# Designing a minibinder against a cupin type-2 domain

The target is a cupin type-2 domain-containing protein from Pseudomonadota.

Target sequence: MNTPREVLKAADIAAMEPDHSVHPLNENAVRLKRSLGDATGLTQLGFHLMTLMPGHESTEYHRHLYAEECVYVLSGTGEAIVGGQTHAIGPGDFMGFPRGGAAHTMLNTGALPLVYLVAGDRPEHDVCDYPKLGKRLYKAGADKVFVDLGTAPA

Starting binder sequence: MKKKEFLKELLEDFAIYLEKYKKNKNSKELKKLLKIQGKVLIAFFKEDGFSKEANIAESIYAAIVFKDEKAIKEYEKLYKEFKKELKKK

The two are predicted to dock like this:
Amino acid sequence: MNTPREVLKAADIAAMEPDHSVHPLNENAVRLKRSLGDATGLTQLGFHLMTLMPGHESTEYHRHLYAEECVYVLSGTGEAIVGGQTHAIGPGDFMGFPRGGAAHTMLNTGALPLVYLVAGDRPEHDVCDYPKLGKRLYKAGADKVFVDLGTAPA
Amino acid sequence: MKKKEFLKELLEDFAIYLEKYKKNKNSKELKKLLKIQGKVLIAFFKEDGFSKEANIAESIYAAIVFKDEKAIKEYEKLYKEFKKELKKK
Repeated sequence: MNTPREVLKAADIAAMEPDHSVHPLNENAVRLKRSLGDATGLTQLGFHLMTLMPGHESTEYHRHLYAEECVYVLSGTGEAIVGGQTHAIGPGDFMGFPRGGAAHTMLNTGALPLVYLVAGDRPEHDVCDYPKLGKRLYKAGADKVFVDLGTAPA
Repeated sequence: MKKKEFLKELLEDFAIYLEKYKKNKNSKELKKLLKIQGKVLIAFFKEDGFSKEANIAESIYAAIVFKDEKAIKEYEKLYKEFKKELKKK
């Protein structure tokens, strides 16, 4: 019944009800998400249109061992924190986060919504570090466990 | 952090929880945690070409899951090798 549609028109996307969620590890990571990848049947790749209202963060500061992510900013302004360094970001800016790369997050420091595309693969197995929280997530499919970081968190 | 160093951290995590499990082999929580950690370690080591480490992780995983006493004794030797490898720079 729900056969994937390869093409979403701008009007279709605008009509999508965004998923409103708060990151379980960061109360300030309040996101409005429209999953374009899911809506078109993608399973191996995530692709989402995201909106952060002023003052909100995109995630908890984290890095992936297996998964890769990237961000392309469509409108609004803010800051990206990457490997402990702060970078101003705005329309047309791109960030790529390769496997095992620097931890990252974004903050909407502007007065307008920060709108961006985020894409990433969906590996069956992954490790995600949350350096500020001292936690490490192990993921094997739907199975997840957190451990405390036993080494120097960044 | 370089990939090899990150892999050594994951082995250290596994070793820490394996020691906890050896002291409390009836813990369903520790068994589940080690099972998930083990699956991830095996997959990652195989993908990145660390065959020796993958074989050791598979052997430890099997010993935990199947409670194979002979394999557990062989693991004390291999586990000692893991600890040496974790401290190597």

All structures and effects on binding described here come from computational prediction, not from measurement.

## 1. F6E/V40A

In the starting binder, F6 on helix 1 lies against target L65, V127 and D129, while V40 on helix 2 touches target H125 and Y138. With F6E/V40A, predicted affinity falls, and the candidate has no reliable placement. Both substitutions remove nonpolar surface, and the glutamate may also be repelled by target D129, but their effects cannot be separated.

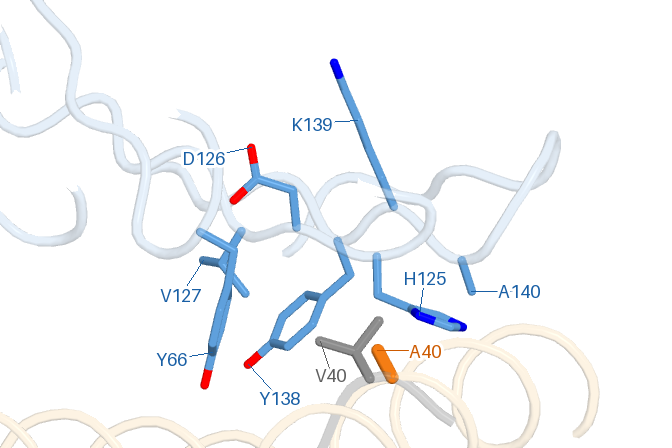
V40A near target H125, V127 and Y138, with the old side chain in gray, the new one in orange and target residues in blue. The close-ups each come from a single predicted structure, whose polar contacts are dashed; the text goes by what most predictions agree on, which may be fewer bonds.

## 2. D13W/E47W

Binder D13 forms a salt bridge with target R136 and a hydrogen bond with Y138, and binder E47 pairs with target R99. Changing both to tryptophan weakens predicted binding. W13 now touches target L149 and W47 touches Y66, contacts that apparently do not repay the lost polar interactions.

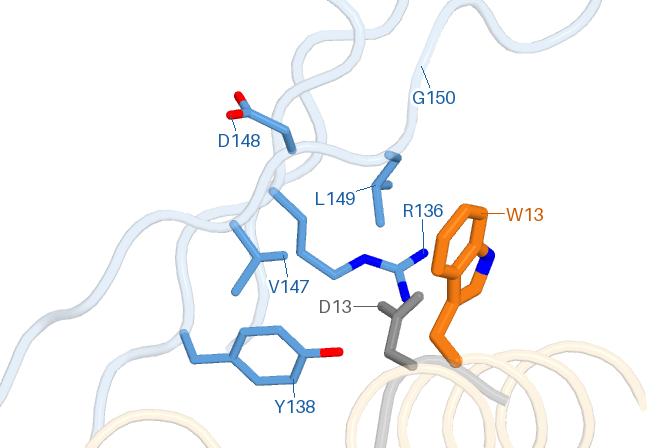
D13W among target R136, Y138 and L149.

## 3. E9M/D13N

Binder E9 shares target R136 with D13, although it also sits near the like charge of target D129. Under E9M/D13N the modelled interface deteriorates, leaving the binder's position uncertain. Neither replacement is charged, so losing the attraction to the arginine may outweigh any relief from repulsion.

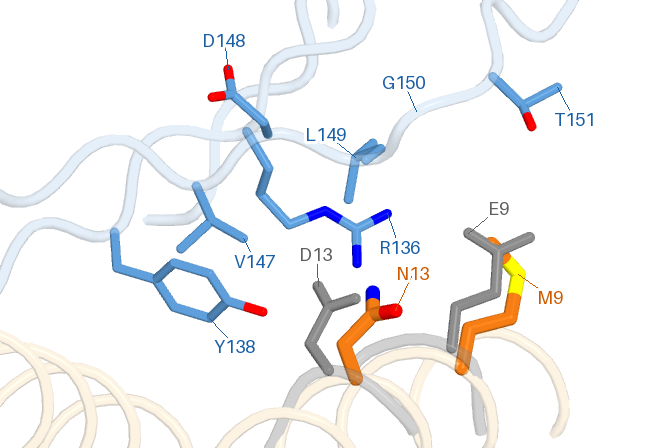
E9M and D13N near target R136, Y138 and T151.

## 4. I36H/V40A

This candidate alters binder I36, which rests on target Y138, D143 and V145, together with V40, which contacts target H125 and Y138. Predicted affinity falls sharply, and no convincing arrangement emerges. A polar ring and a shortened side chain, one helical turn apart, probably undermine the hydrophobic cover over the target's tyrosine.

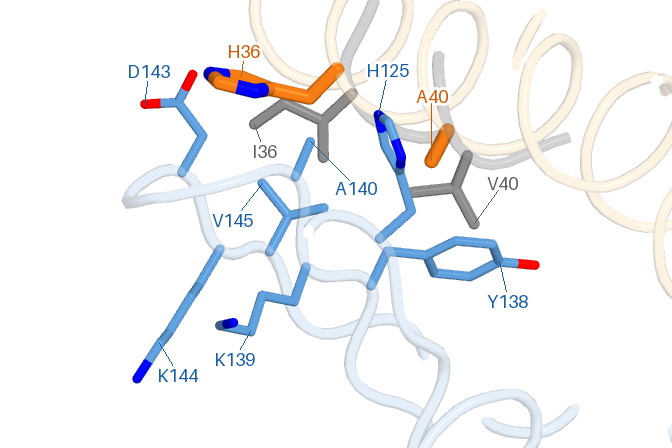
I36H/V40A laid onto the earlier design's pose, beside target H125, Y138, D143 and V145.

## 5. A43M/E47F

Binder A43 sits against target H125, and E47 makes its salt bridge to target R99. Predicted binding is weaker with A43M/E47F, and the complex cannot be modelled with confidence. Crowding at the histidine or loss of the charge pair could be responsible.

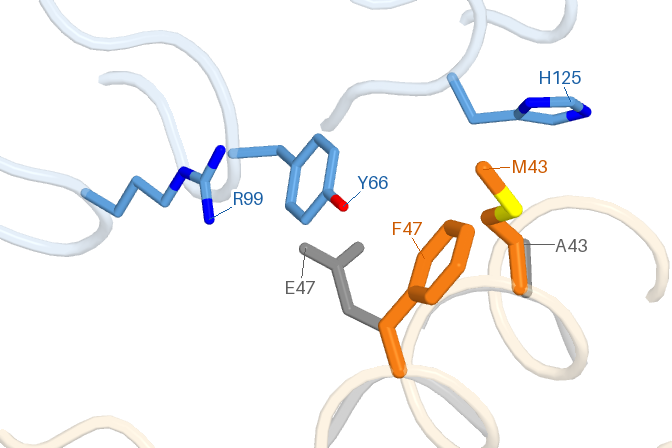
A43M and E47F beside target Y66, R99 and H125.

## 6. L33I

Binder L33 contacts V145 and V147 on a strand of the target. Exchanging it for isoleucine improves the modelled interface, and L33I is carried forward. I33 keeps only the V145 contact, so the contacts alone do not explain the gain. Its branching closer to the backbone may simply fit better here.

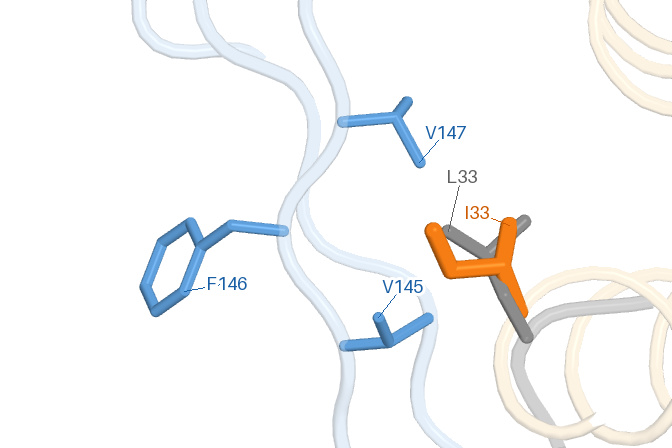
L33I alongside target V145, F146 and V147.

## 7. L10F

In the best design so far, L10 nestles against target V127, Y138 and R136. With phenylalanine in its place, predicted affinity falls steeply. F10 reaches target L65 but leaves R136. Binder K32 gains target V145, while binder F44 loses H125, D126 and V127, suggesting that the larger ring disturbs packing beyond its own site.

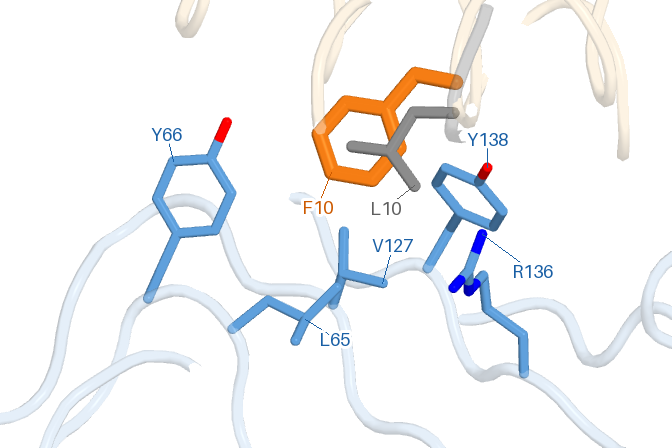
L10F among target L65, V127, R136 and Y138.

## 8. Y17F

Y17F removes the hydroxyl from a binder ring that leans on target V147. Predicted binding is weaker. F17 still touches V147, so no lost contact accounts for the result, though it suggests a role for the hydroxyl.

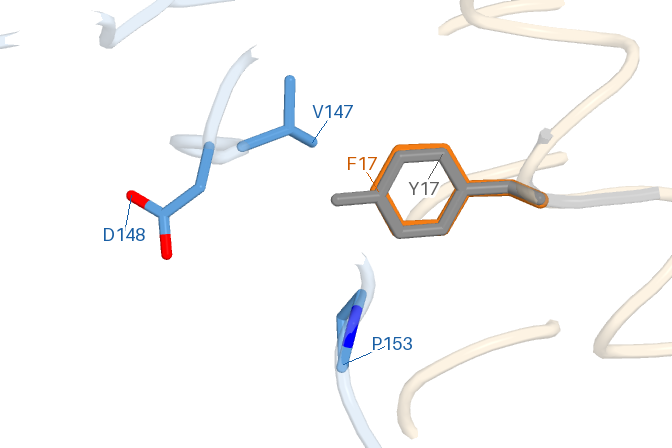
Y17F near target V147, D148 and P153.

## 9. E47W

Binder E47, which now touches target Y66 as well as pairing with R99, becomes tryptophan, this time alone. The modelled interface deteriorates. W47 meets target Y66 and H125 but gives up the salt bridge. As with the earlier aromatic replacements, a ring seems a poor exchange for this carboxylate.

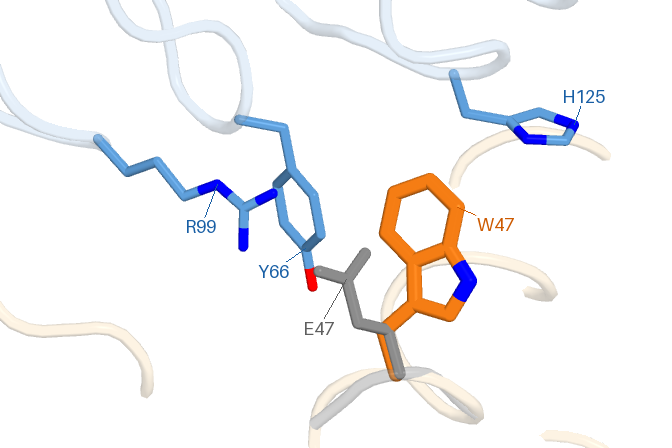
E47W between target Y66, R99 and H125.

## 10. L10W

Tryptophan replaces binder L10 in its site among target V127, R136 and Y138. Predicted binding is much weaker. W10 extends to target L65 and Y66 but loses Y138. Binder V40 picks up target K139 and A140, while the salt bridges from binder D13 to R136 and from E47 to R99 disappear. Like phenylalanine, tryptophan appears too bulky to leave its neighbors undisturbed.

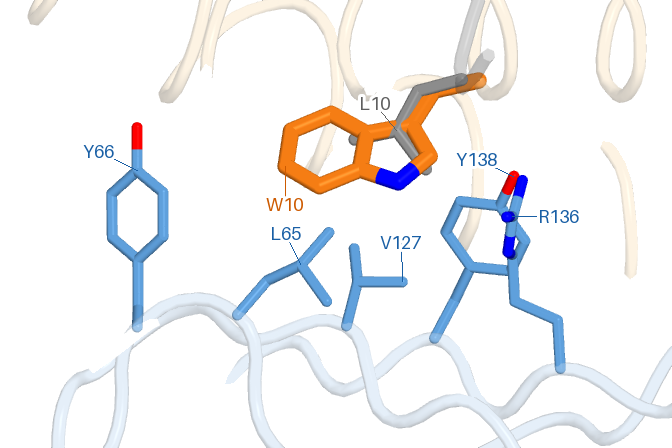
L10W among target L65, Y66, V127, R136 and Y138.

## 11. K39R/D48F

Binder K39 touches target A140 and pairs with D143, and binder D48 hydrogen-bonds to target Y66. Predicted affinity rises with K39R/D48F, and both substitutions join L33I in the best design so far.

R39 retains the lysine's contacts and adds a hydrogen bond to the backbone of target A140, as its several donor groups allow. F48 lies against target Y66, whose hydrogen-bond partner becomes binder E47. These gains plausibly outweigh the lost contacts of binder L10 with R136, F44 with V127 and E47 with R99, though neither substitution can be credited alone.

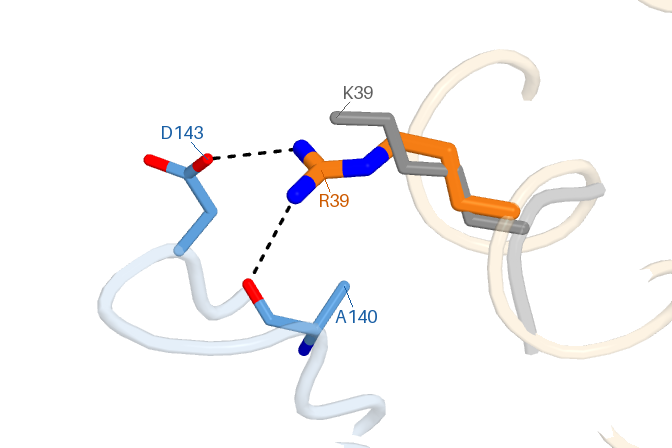
K39R next to target A140 and D143.

## 12. F6D/Y17F

Binder F6 covers target L65 and V127. Y17, still on target V147, now also hydrogen-bonds to the backbone of D148. The F6D/Y17F candidate has weaker predicted binding.

The binder shifts: D6 pairs with target R63 and keeps L65 but not V127, while F17 retains only V147. Binder L10 reaches L65 and E47 regains R99, but F48 leaves Y66 and E9 approaches the like-charged D129. The added salt bridges seem not to compensate for the lost packing and hydrogen bond.

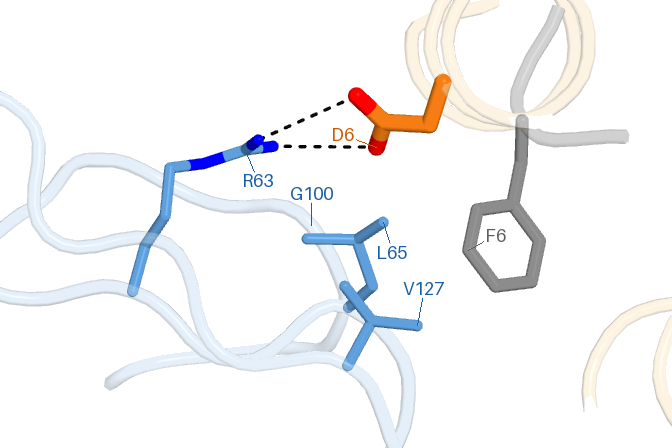
F6D near target R63, L65 and V127.

## 13. I16S/Y17F

Binder I16 has no consistent target contact, whereas Y17 engages target V147 and the D148 backbone. With I16S/Y17F, predicted affinity falls. S16 likewise finds no steady partner, and F17 cannot make the hydrogen bond. Binder L10 regains target R136, but F48 loses Y66. The missing hydroxyl is a reasonable suspect, since Y17F was also unfavorable alone.

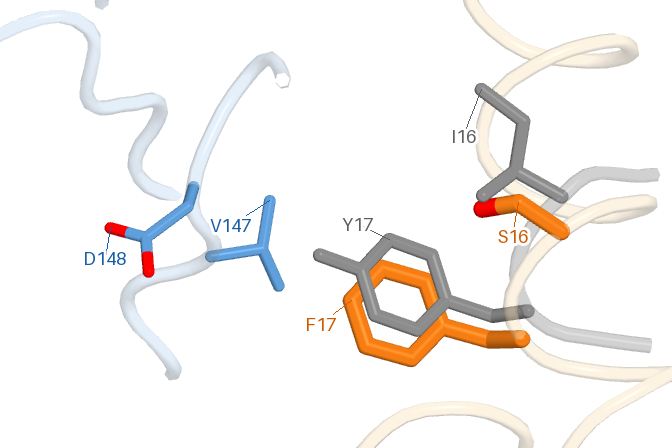
I16S and Y17F near target V147 and D148.

## 14. L10V/Q37N

Binder L10 spans target V127 and Y138, and Q37 also touches Y138. Shortening both through L10V/Q37N makes the modelled interface deteriorate. V10 and N37 still meet Y138, now joined by binder D13, but V10 no longer reaches V127. Leucine may be the best-fitting size at position 10, although the second substitution clouds that inference.

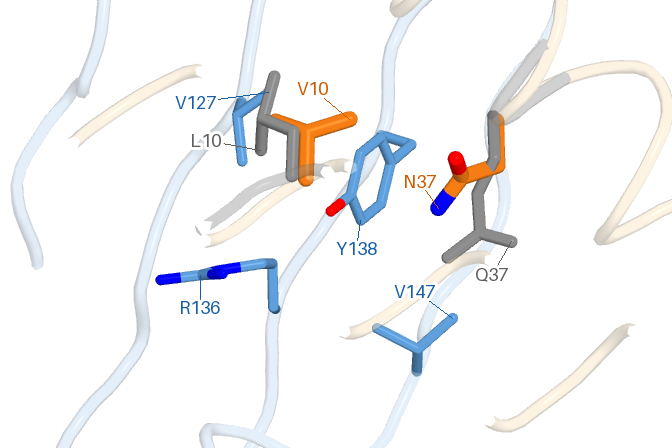
L10V and Q37N around target V127, Y138 and V147.

## 15. I36V/Q37M

Binder I36 contacts target Y138, D143 and V145, with Q37 beside it on Y138. Predicted binding is stronger after I36V/Q37M, and both are kept. V36 holds Y138 and V145 while withdrawing from the charged D143, and M37 stretches from Y138 to V147. Together they probably match the nonpolar face of these target strands more closely.

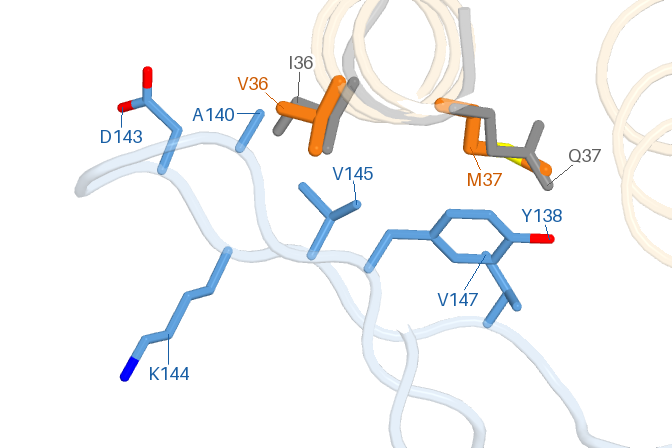
I36V and Q37M over target Y138, D143, V145 and V147.

## 16. D13S

In the best design so far, D13 pairs with target R136, hydrogen-bonds to Y138 and T151, and rests against Y138. Predicted affinity falls when serine replaces it. S13 only grazes Y138, and binder Y17 loses its hydrogen bond to the target's D148 backbone. Like tryptophan and asparagine, serine lacks the negative charge that seems to organize this polar cluster.

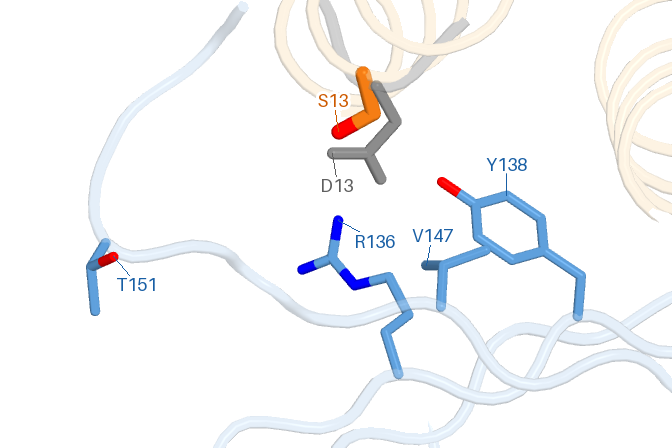
D13S among target R136, Y138 and T151.

## 17. M37H/F48Y

Binder M37 bridges target Y138 and V147, while F48 lies against target Y66. With M37H/F48Y, the modelled interface deteriorates markedly. H37 keeps only Y138, and Y48 hardly meets Y66. Binder I33 picks up V147, but L10 loses V127. Both substitutions add polarity where nonpolar side chains were making contact, and either could account for the decline.

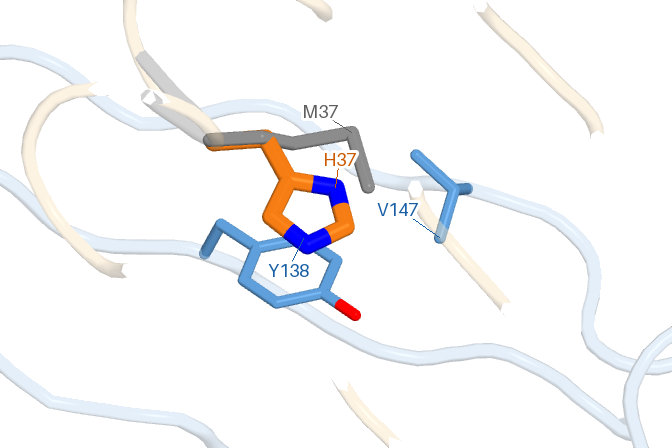
M37H beside target Y138 and V147.

## 18. V40W

Binder V40, seated against target Y138, becomes tryptophan. Predicted binding is far weaker, and the model finds no dependable way to place the binder. The space probably cannot hold so large a ring. Both candidates with alanine here also fared worse, hinting at a narrow size preference, though each carried another substitution.

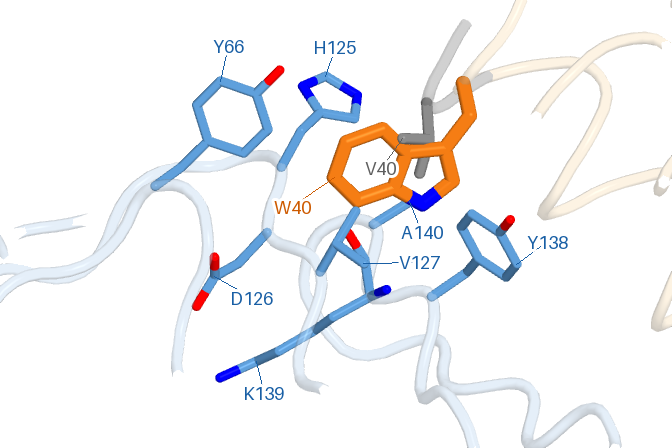
V40W near target H125, V127 and Y138.

## The resulting design

The best design overall is candidate 15, carrying L33I/I36V/Q37M/K39R/D48F. Its predicted binding is much stronger than that of the starting binder, and its interface is modelled with confidence.

Final binder sequence: MKKKEFLKELLEDFAIYLEKYKKNKNSKELKKILKVMGRVLIAFFKEFGFSKEANIAESIYAAIVFKDEKAIKEYEKLYKEFKKELKKK

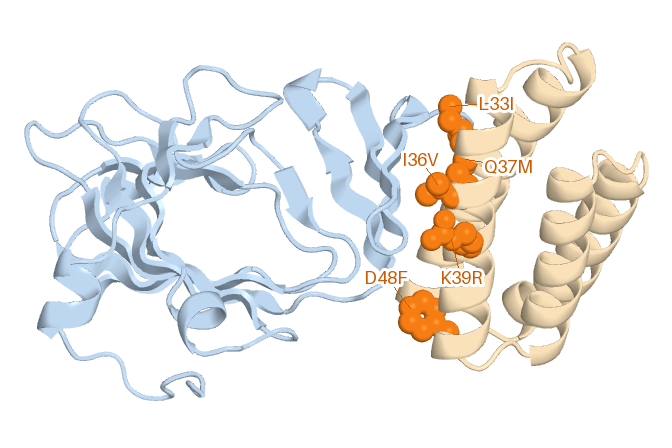
The whole final complex, with the target in pale blue, the binder in pale orange and side chains that differ from the start as orange spheres.

## What this target wants from a binder

The predictions favor moderately sized nonpolar side chains over the target strands bearing V127, Y138, V145 and V147. Binder L10, V36, M37 and V40 surround target Y138, with L10 extending to V127, M37 to V147, and V36 joining I33 on V145. Aromatic rings are better placed toward the target's L65 and Y66 loop, where binder F6 covers L65 and V127, F44 meets Y66, H125 and D126, and F48 rests on Y66.

Around this core, the models favor specific polar partners. Binder E9 and D13 supply negative charge to target R136, and D13 also hydrogen-bonds to Y138 and T151. Binder Y17 offers a hydroxyl to the D148 backbone, R39 engages D143 and the A140 backbone, and E47 hydrogen-bonds to Y66.

Single substitutions argue most strongly against large rings at binder positions 10 and 40, and also against serine at 13, phenylalanine at 17 and tryptophan at 47. Paired substitutions suggest, less certainly, avoiding acids at 6, histidine at 36 or 37, tyrosine at 48, methionine at 43, and smaller residues at 10 or 40. The predictions favor side chains that fit their space and preserve their neighbors' contacts over those that merely reach more of the target.